Redesigning a nanobody against a VOC domain-containing protein

The target, a VOC domain-containing protein: MSRMLFVNLPVADLPASMAFYAALGFENNPQFTDETAACMVWSEAIYVMLLTHEKWRTFTDRPIPPSHSSEVMLALSHESRDIVDAVNEAAARHGGSADINPRQDLGFMYSRSLADPDGHVWEMMWMDMSAMENS

The starting nanobody: EVQLVESGGGLVQPGGSLRLSCAASGRTSSINFMGWFRQAPGKGRELVASINVKTGKKYYPDSVEGRFTISRDNAKRMVYLQMNSLRAEDTAVYYCAAFRMEPPFHAYEYWGQGTQVTVSS

Structure prediction before any mutation:
Amino acid sequence: MSRMLFVNLPVADLPASMAFYAALGFENNPQFTDETAACMVWSEAIYVMLLTHEKWRTFTDRPIPPSHSSEVMLALSHESRDIVDAVNEAAARHGGSADINPRQDLGFMYSRSLADPDGHVWEMMWMDMSAMENS
Amino acid sequence: EVQLVESGGGLVQPGGSLRLSCAASGRTSSINFMGWFRQAPGKGRELVASINVKTGKKYYPDSVEGRFTISRDNAKRMVYLQMNSLRAEDTAVYYCAAFRMEPPFHAYEYWGQGTQVTVSS
Repeated sequence: MSRMLFVNLPVADLPASMAFYAALGFENNPQFTDETAACMVWSEAIYVMLLTHEKWRTFTDRPIPPSHSSEVMLALSHESRDIVDAVNEAAARHGGSADINPRQDLGFMYSRSLADPDGHVWEMMWMDMSAMENS
Repeated sequence: EVQLVESGGGLVQPGGSLRLSCAASGRTSSINFMGWFRQAPGKGRELVASINVKTGKKYYPDSVEGRFTISRDNAKRMVYLQMNSLRAEDTAVYYCAAFRMEPPFHAYEYWGQGTQVTVSS
């Protein structure tokens, strides 16, 4: 089995969050989706599990933070600057927030930040991969 | 600590040329990229040119493409900006910057104090 990352996120409104992540380009896997949890697929190795608050609490007693607090910021690479712009704008149309932090444009790297409806922070970025090659 | 010192700014007529220099000192071995940014009065700071100091790959916005050239001398820890065919809209304070890439997706930024470039008749 190849190495995988599953990011569990507590959400207040599971159908709304499923629609949000679909609009960002995640694909729902119905085999691992029910009324308490949804599997949202980014790639063969990267998954977001959206969990109702009730489901979340079956796994841990750690409190769910308020929507304006963050423990982590998650980042995804995209194939172009245009896609970074498109996903940021889609977040604003689907109940999230665009540009929650200042944009960064360094030529070789471009990033914009967004938040989902529950306040989970994503940094969406493009990087020229030749810019990261070491000699 | 990385320290950056710009030089070469000044007053020039439209169509003229200037060469800006940036001397880097301190802990420069971890620097991945260097660049030039500018800030005109009442505007935000904008990228003018950047260079990967390891590979030499260069980046320019459309507004300066073909007119400005960034270059480097790694042995002297120098980065240069050759500005040709200058226009009034190129008038700004020009800043040298150096970037250390930090996981996961940030660049730690070092900035010089800036050098004024004025393009005027």

The site comprised a target loop around Leu106 and Phe108, nearby strand residues including Met109 and Met125, and the C-terminal stretch from Asp128 onward. The binder's Leu47, Ser50 and Phe99 met target Leu106, while its Phe33 and Tyr59 lay against target Phe108. Binder Lys57 formed a salt bridge with target Asp128, and CDR3 reached the target's methionines.

Residues are numbered sequentially along each chain, not by an antibody scheme. All structures and binding outcomes here were computed rather than measured.

Trial 1. With N32T/N52S/K54R, predicted binding went up. In the binder's CDR1, Thr32 rested against target Met132, where Asn32 had made no lasting contact. In CDR2, Ser52 kept the asparagine's hydrogen bond to the backbone of target Ala131 and also fitted against that residue and Phe108. Binder Arg54 grazed target Ala131 and Glu133, whereas the lysine had grazed Ser135. A smaller side chain at 52 may have allowed a closer fit, but the whole binder shifted and no replacement was tested alone. This design became the running best.

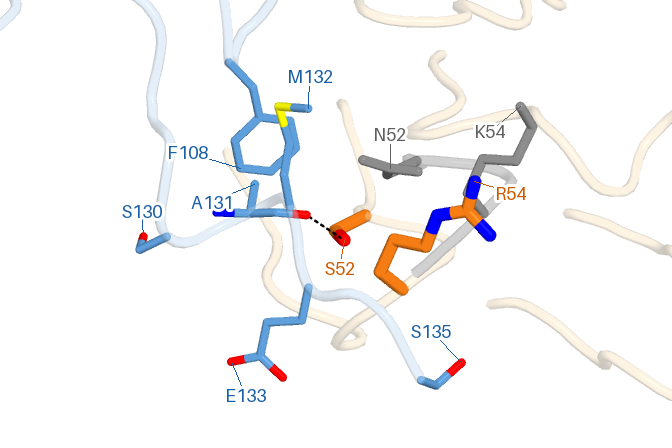
N52S and K54R beside target Phe108, Ser130 to Glu133 and Ser135, with old side chains in gray, new ones in orange and target residues in blue. In every panel, a dashed line is a polar contact in that particular model; the text follows the consensus of the predictions, so the two can differ.

Trial 2. For this binder, F33E was predicted to hinder binding. The CDR1 phenylalanine had touched target Leu106, Phe108 and Met109, and glutamate retained only Phe108. Putting a charge against this greasy patch probably cost both hydrophobic contact and the energy of stripping water from the carboxylate. Phe33 stayed.

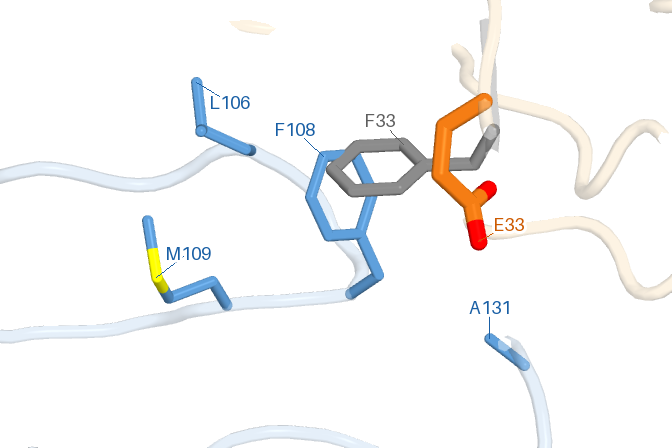
F33E with target Leu106, Phe108, Met109 and Ala131.

Trial 3. Binding to the target after T55N improved, according to the prediction. In CDR2, Thr55 had simply leaned on target Glu133. Asn55 hydrogen-bonded to the backbone of target Ser130 and Glu133 and touched Ser135, with which binder Arg54 also gained hydrogen bonds. The amide seemed well suited to the exposed backbone at the end of the target's short helix, and it was carried forward.

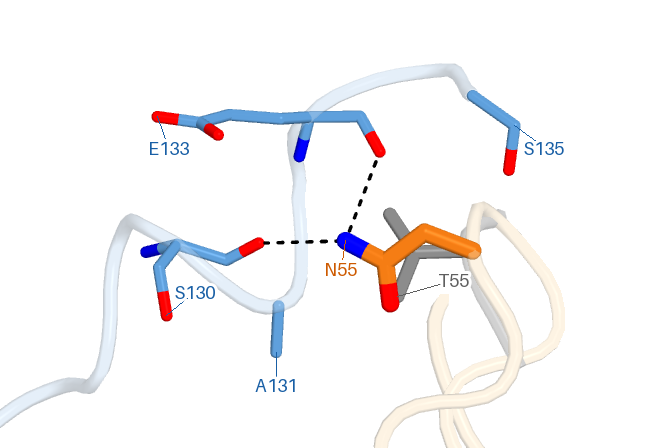
T55N with target Ser130, Ala131, Glu133 and Ser135.

Trial 4. What H106Y did to modelled binding was to raise it. In CDR3, His106 had only brushed target Met109, and the tyrosine had no consistent partner at all. Elsewhere, binder Asn55 gained contact with target Ala131, while binder Ala107 eased away from target Met109. These contacts did not explain the gain, but Tyr106 joined the running best.

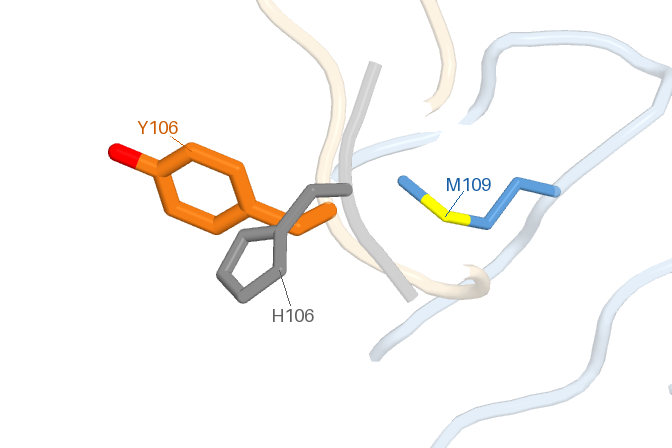
H106Y with target Met109.

Trial 5. In this nanobody, M34N/A107F was predicted to hurt binding. Binder Ala107 had scarcely reached target Leu106 and Met109, whereas Phe107 settled against both and against Met127. Binder Phe105, however, lost target Ser77. Position 34 in CDR1 made no stable target contact before or after. It usually points into a nanobody's core, so a polar asparagine there may have disturbed the loop's support. The pair was dropped.

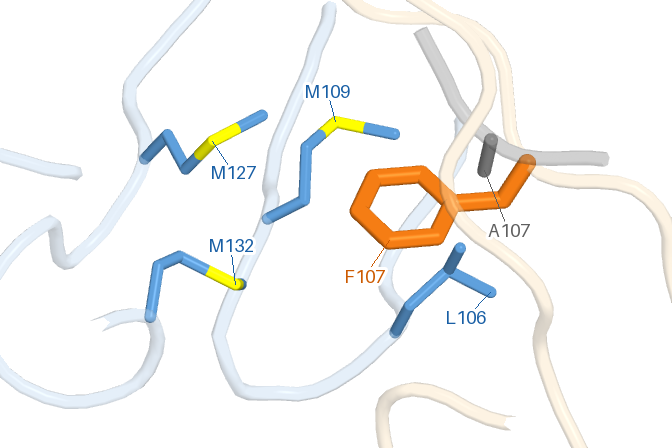
A107F with target Leu106, Met109, Met127 and Met132.

Trial 6. After P103A/A107F, computed binding to the target improved. Binder Phe107 replaced alanine's glancing contacts with packing against target Phe108, Met109 and Met127, a natural setting for an aromatic ring. Nearby, binder Phe105 gained target Trp126, and binder Tyr106 gained target Met125. Neither proline nor alanine at binder position 103 held a target contact, though removing proline may have let CDR3 settle differently. The contrast with trial 5 suggested that M34N had been harmful, that P103A helped, or both. The two new replacements were kept.

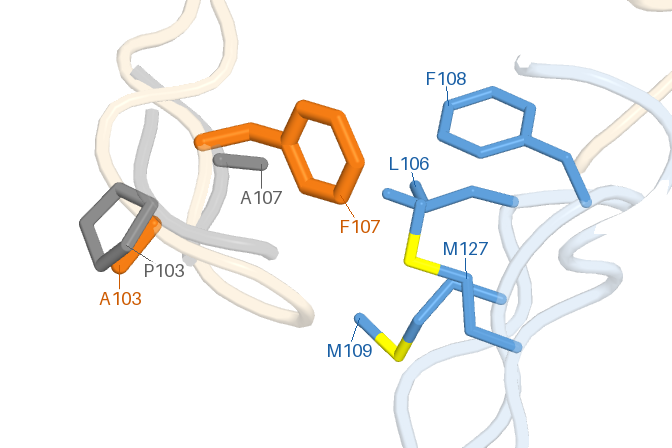
P103A/A107F with target Leu106, Phe108, Met109 and Met127.

Trial 7. With E109D, predicted binding more or less stayed put. Binder Glu109 had by now only a faint contact with target Gln104, and the shorter aspartate lost it. This edge of the interface apparently contributed little. The running best kept Glu109.

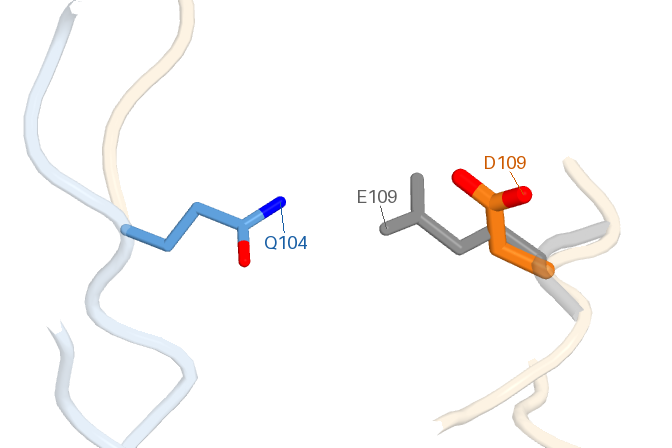
E109D with target Gln104.

Trial 8. For this binder, N55Y/Y59F/F99Y hindered modelled binding. Binder Tyr55 lost asparagine's hydrogen bonds to the backbone of target Ser130 and Glu133 and merely skimmed that stretch. Binder Phe59 stayed on target Gly107 and Phe108 and reached Arg81, but gave up Asp128. Binder Tyr99 held target Leu106 and lost Phe108. The missing backbone bonds were a plausible cause, although the replacements were not separated here. None was kept.

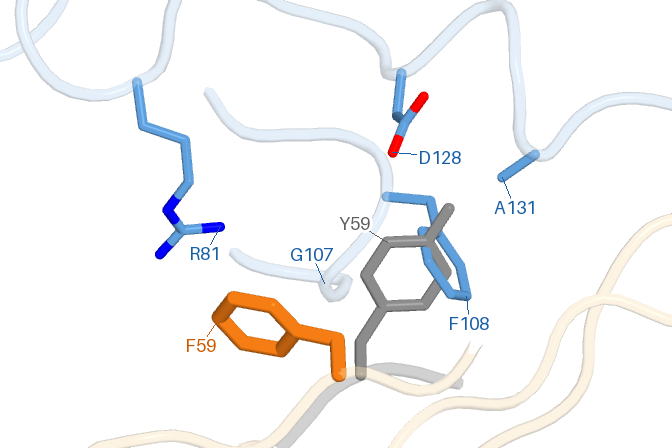
Y59F with target Arg81, Gly107, Phe108, Asp128 and Ala131.

Trial 9. Binding after Y59N was reduced in the prediction. The CDR2 tyrosine had spanned target Gly107, Phe108 and Asp128, hydrogen-bonding to the last. Asparagine reached only Gly107, probably being too small to cover the same surface. Tyr59 remained.

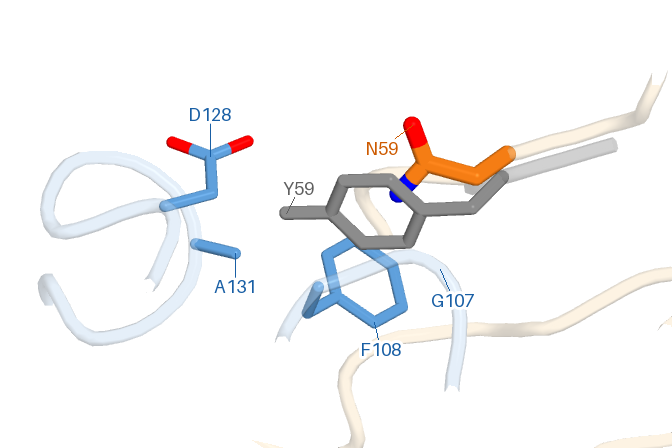
Y59N with target Gly107, Phe108, Asp128 and Ala131.

Trial 10. What happened with R54Y/Y59T/M101V was that predicted binding fell sharply. Binder Tyr54 still lay against target Met132 but lacked arginine's hydrogen bond to its backbone. Binder Thr59, like asparagine before it, touched only target Gly107. Binder Val101 kept target Met132 and added Phe108, while binder Ser50 lost its bond to the backbone of target Leu106. Losing the ring at 59 along with these hydrogen bonds may account for the size of the drop. The running best stood.

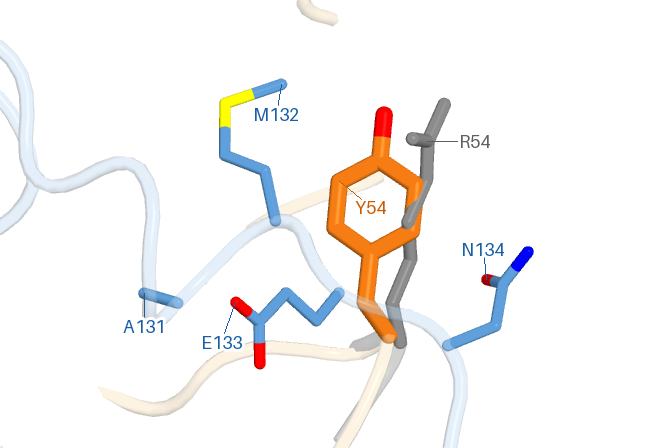
R54Y with target Ala131, Met132, Glu133 and Asn134.

Trial 11. In this nanobody, S50Q/F107A was predicted to hinder binding severely. Binder Gln50 kept serine's hydrogen bond to the backbone of target Leu106 and added one to that of Phe108. Yet binder Leu47 lost target Leu106, and binder Tyr59 lost its bond to target Asp128. Shrinking binder Phe107 to alanine gave up target Phe108 and Met127, leaving Met109. The extra hydrogen bond apparently could not repay these losses, and both replacements were discarded.

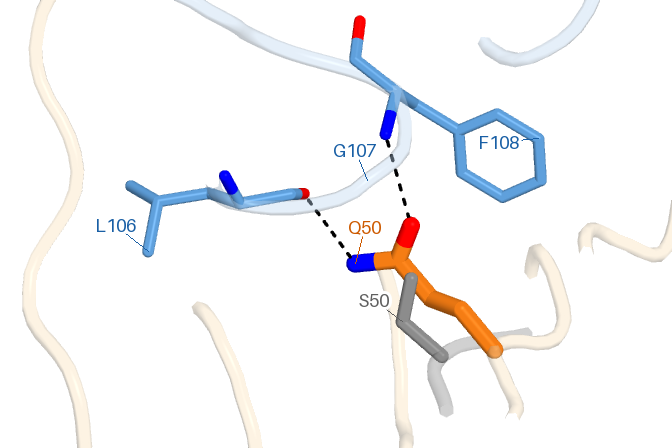
S50Q with target Leu106, Gly107 and Phe108.

Trial 12. After S52G/R54I, expected binding to the target was reduced. Binder Ser52 and Arg54 had hydrogen-bonded to the backbone of target Ala131 and Met132, respectively. Both bonds disappeared, leaving the glycine just within reach of target Phe108 and the isoleucine against target Asn134. Neither new residue has a side chain that can donate a hydrogen bond, which likely loosened CDR2's hold on the helix. Neither was carried forward.

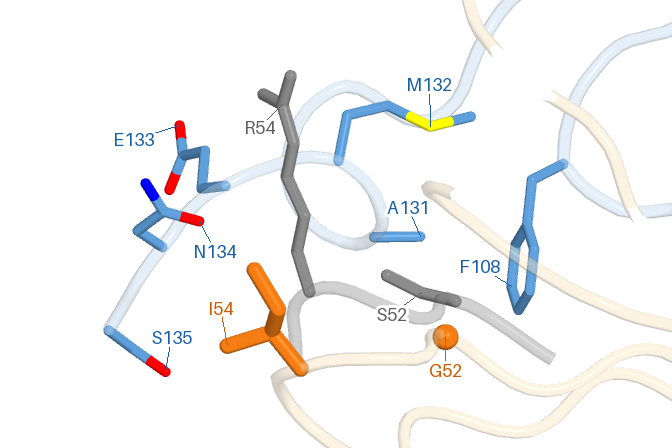
S52G/R54I with target Phe108 and Ala131 to Ser135.

Trial 13. With N55I/F107Y, computed binding went down. Binder Ile55 touched target Ala131 but, like tyrosine in trial 8, lacked asparagine's bonds to the target backbone. Binder Tyr107 kept target Met109 and traded Phe108 and Met127 for Leu106, perhaps because its hydroxyl fitted poorly where phenylalanine had sat. Either change could have caused the decline, and the running best was retained.

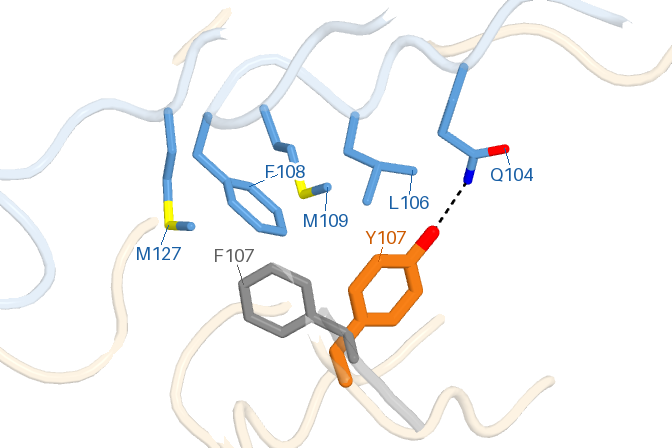
F107Y with target Gln104, Leu106, Phe108, Met109 and Met127.

Trial 14. For this binder, Y106N/F107R weakened predicted binding. Binder Asn106 lost the tyrosine's contact with target Met125. Binder Arg107 hydrogen-bonded to target Gln104 and lay along Leu106 and Met109, but left Phe108 and Met127. Polar side chains seemed a poor exchange for rings on this methionine-rich surface, and the pair was set aside.

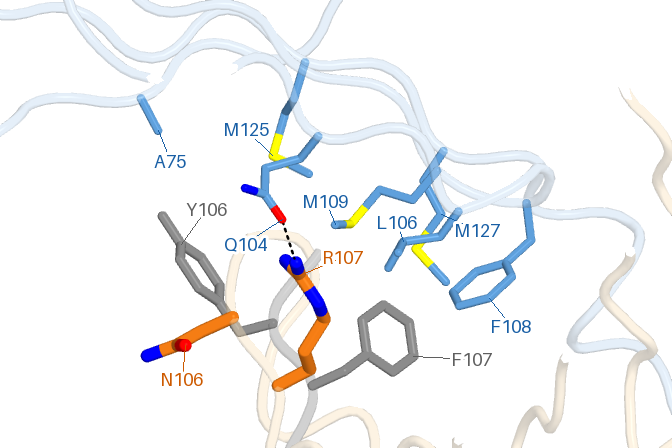
Y106N/F107R with target Gln104, Leu106, Phe108, Met109, Met125 and Met127.

Trial 15. Binding to the target after S52D/F99Y/Y106I was greatly reduced, as modelled. Binder Asp52 lost serine's hydrogen bond to target Ala131, and nearby binder Arg54 moved from target Met132 to the Ala131 backbone. Binder Ile106 lost target Met125, while binder Tyr99 preserved contact with target Leu106 and Phe108. A carboxylate near backbone carbonyls could have been especially costly, though its effect was not isolated. The running best did not change.

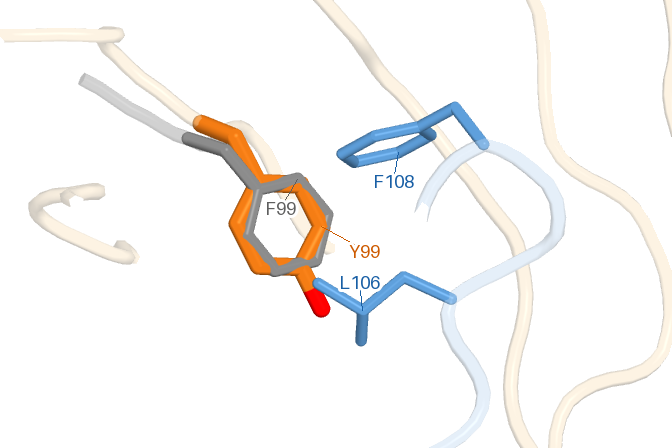
F99Y with target Leu106 and Phe108.

Trial 16. What Y59F did to predicted binding was to leave it about level. Binder Phe59 lost the hydrogen bond to target Asp128 but still covered Gly107, Phe108 and Asp128, and also reached Ala131. Set beside trial 9, this suggested that the ring mattered more than its hydroxyl. The running best kept Tyr59.

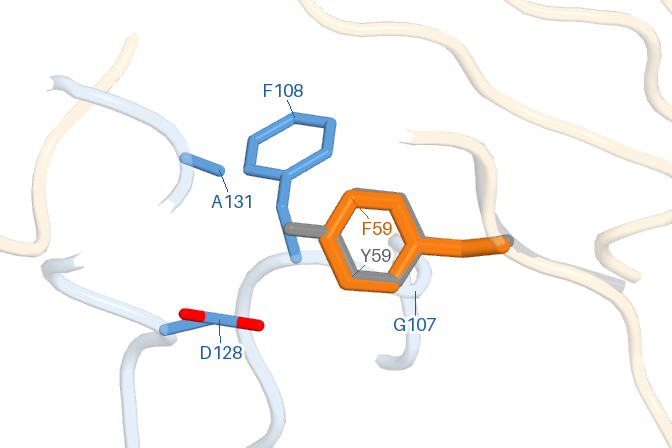
Y59F with target Gly107, Phe108, Asp128 and Ala131.

The best design overall came from trial 6 and carried N32T/N52S/K54R/T55N/P103A/H106Y/A107F. Its predicted binding was far better than that of the starting nanobody, and its interface was modelled with confidence.

The final sequence: EVQLVESGGGLVQPGGSLRLSCAASGRTSSITFMGWFRQAPGKGRELVASISVRNGKKYYPDSVEGRFTISRDNAKRMVYLQMNSLRAEDTAVYYCAAFRMEAPFYFYEYWGQGTQVTVSS

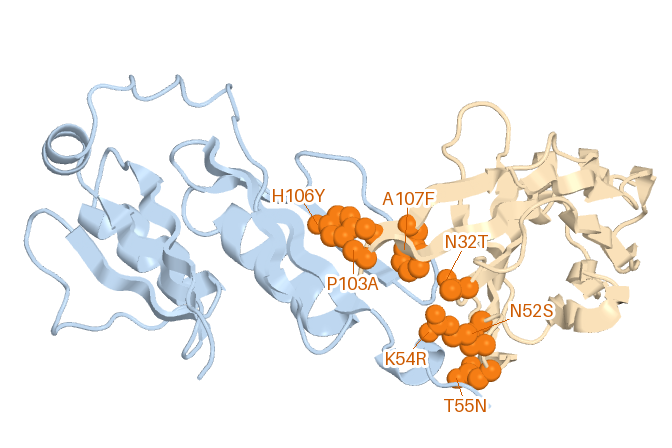
The whole final complex, with the target in pale blue, the binder in pale orange and side chains that differ from the start as orange spheres.

Against this target, the predictions favored aromatic cover for the hydrophobic surface formed by Leu106, Phe108, Met109, Met125 and Met127. The binder supplied it through Phe33, Tyr59, Phe99, Phe105, Tyr106 and Phe107, with framework Phe37 and Leu47 also meeting target Leu106. Single replacements supported phenylalanine over glutamate at binder position 33, tyrosine or phenylalanine at 59, and tyrosine over histidine at 106. The case for Phe107 rested on combined changes.

Along the target's C-terminal stretch, the predictions favored CDR2 side chains that hydrogen-bond to backbone: a small serine at 52, arginine at 54 and, most directly shown, asparagine at 55. The best design also retained binder Ser50 on the backbone of target Leu106 and binder Lys57 paired with target Asp128, while binder position 109 tolerated either acidic residue. The predictions argued against burying a charge at binder position 33 or shrinking the ring at 59. With less certainty, because these changes came in groups, they also disfavored asparagine at 34, glycine or aspartate at 52, hydrophobic replacements at 54 and 55, and removing the rings at 106 and 107.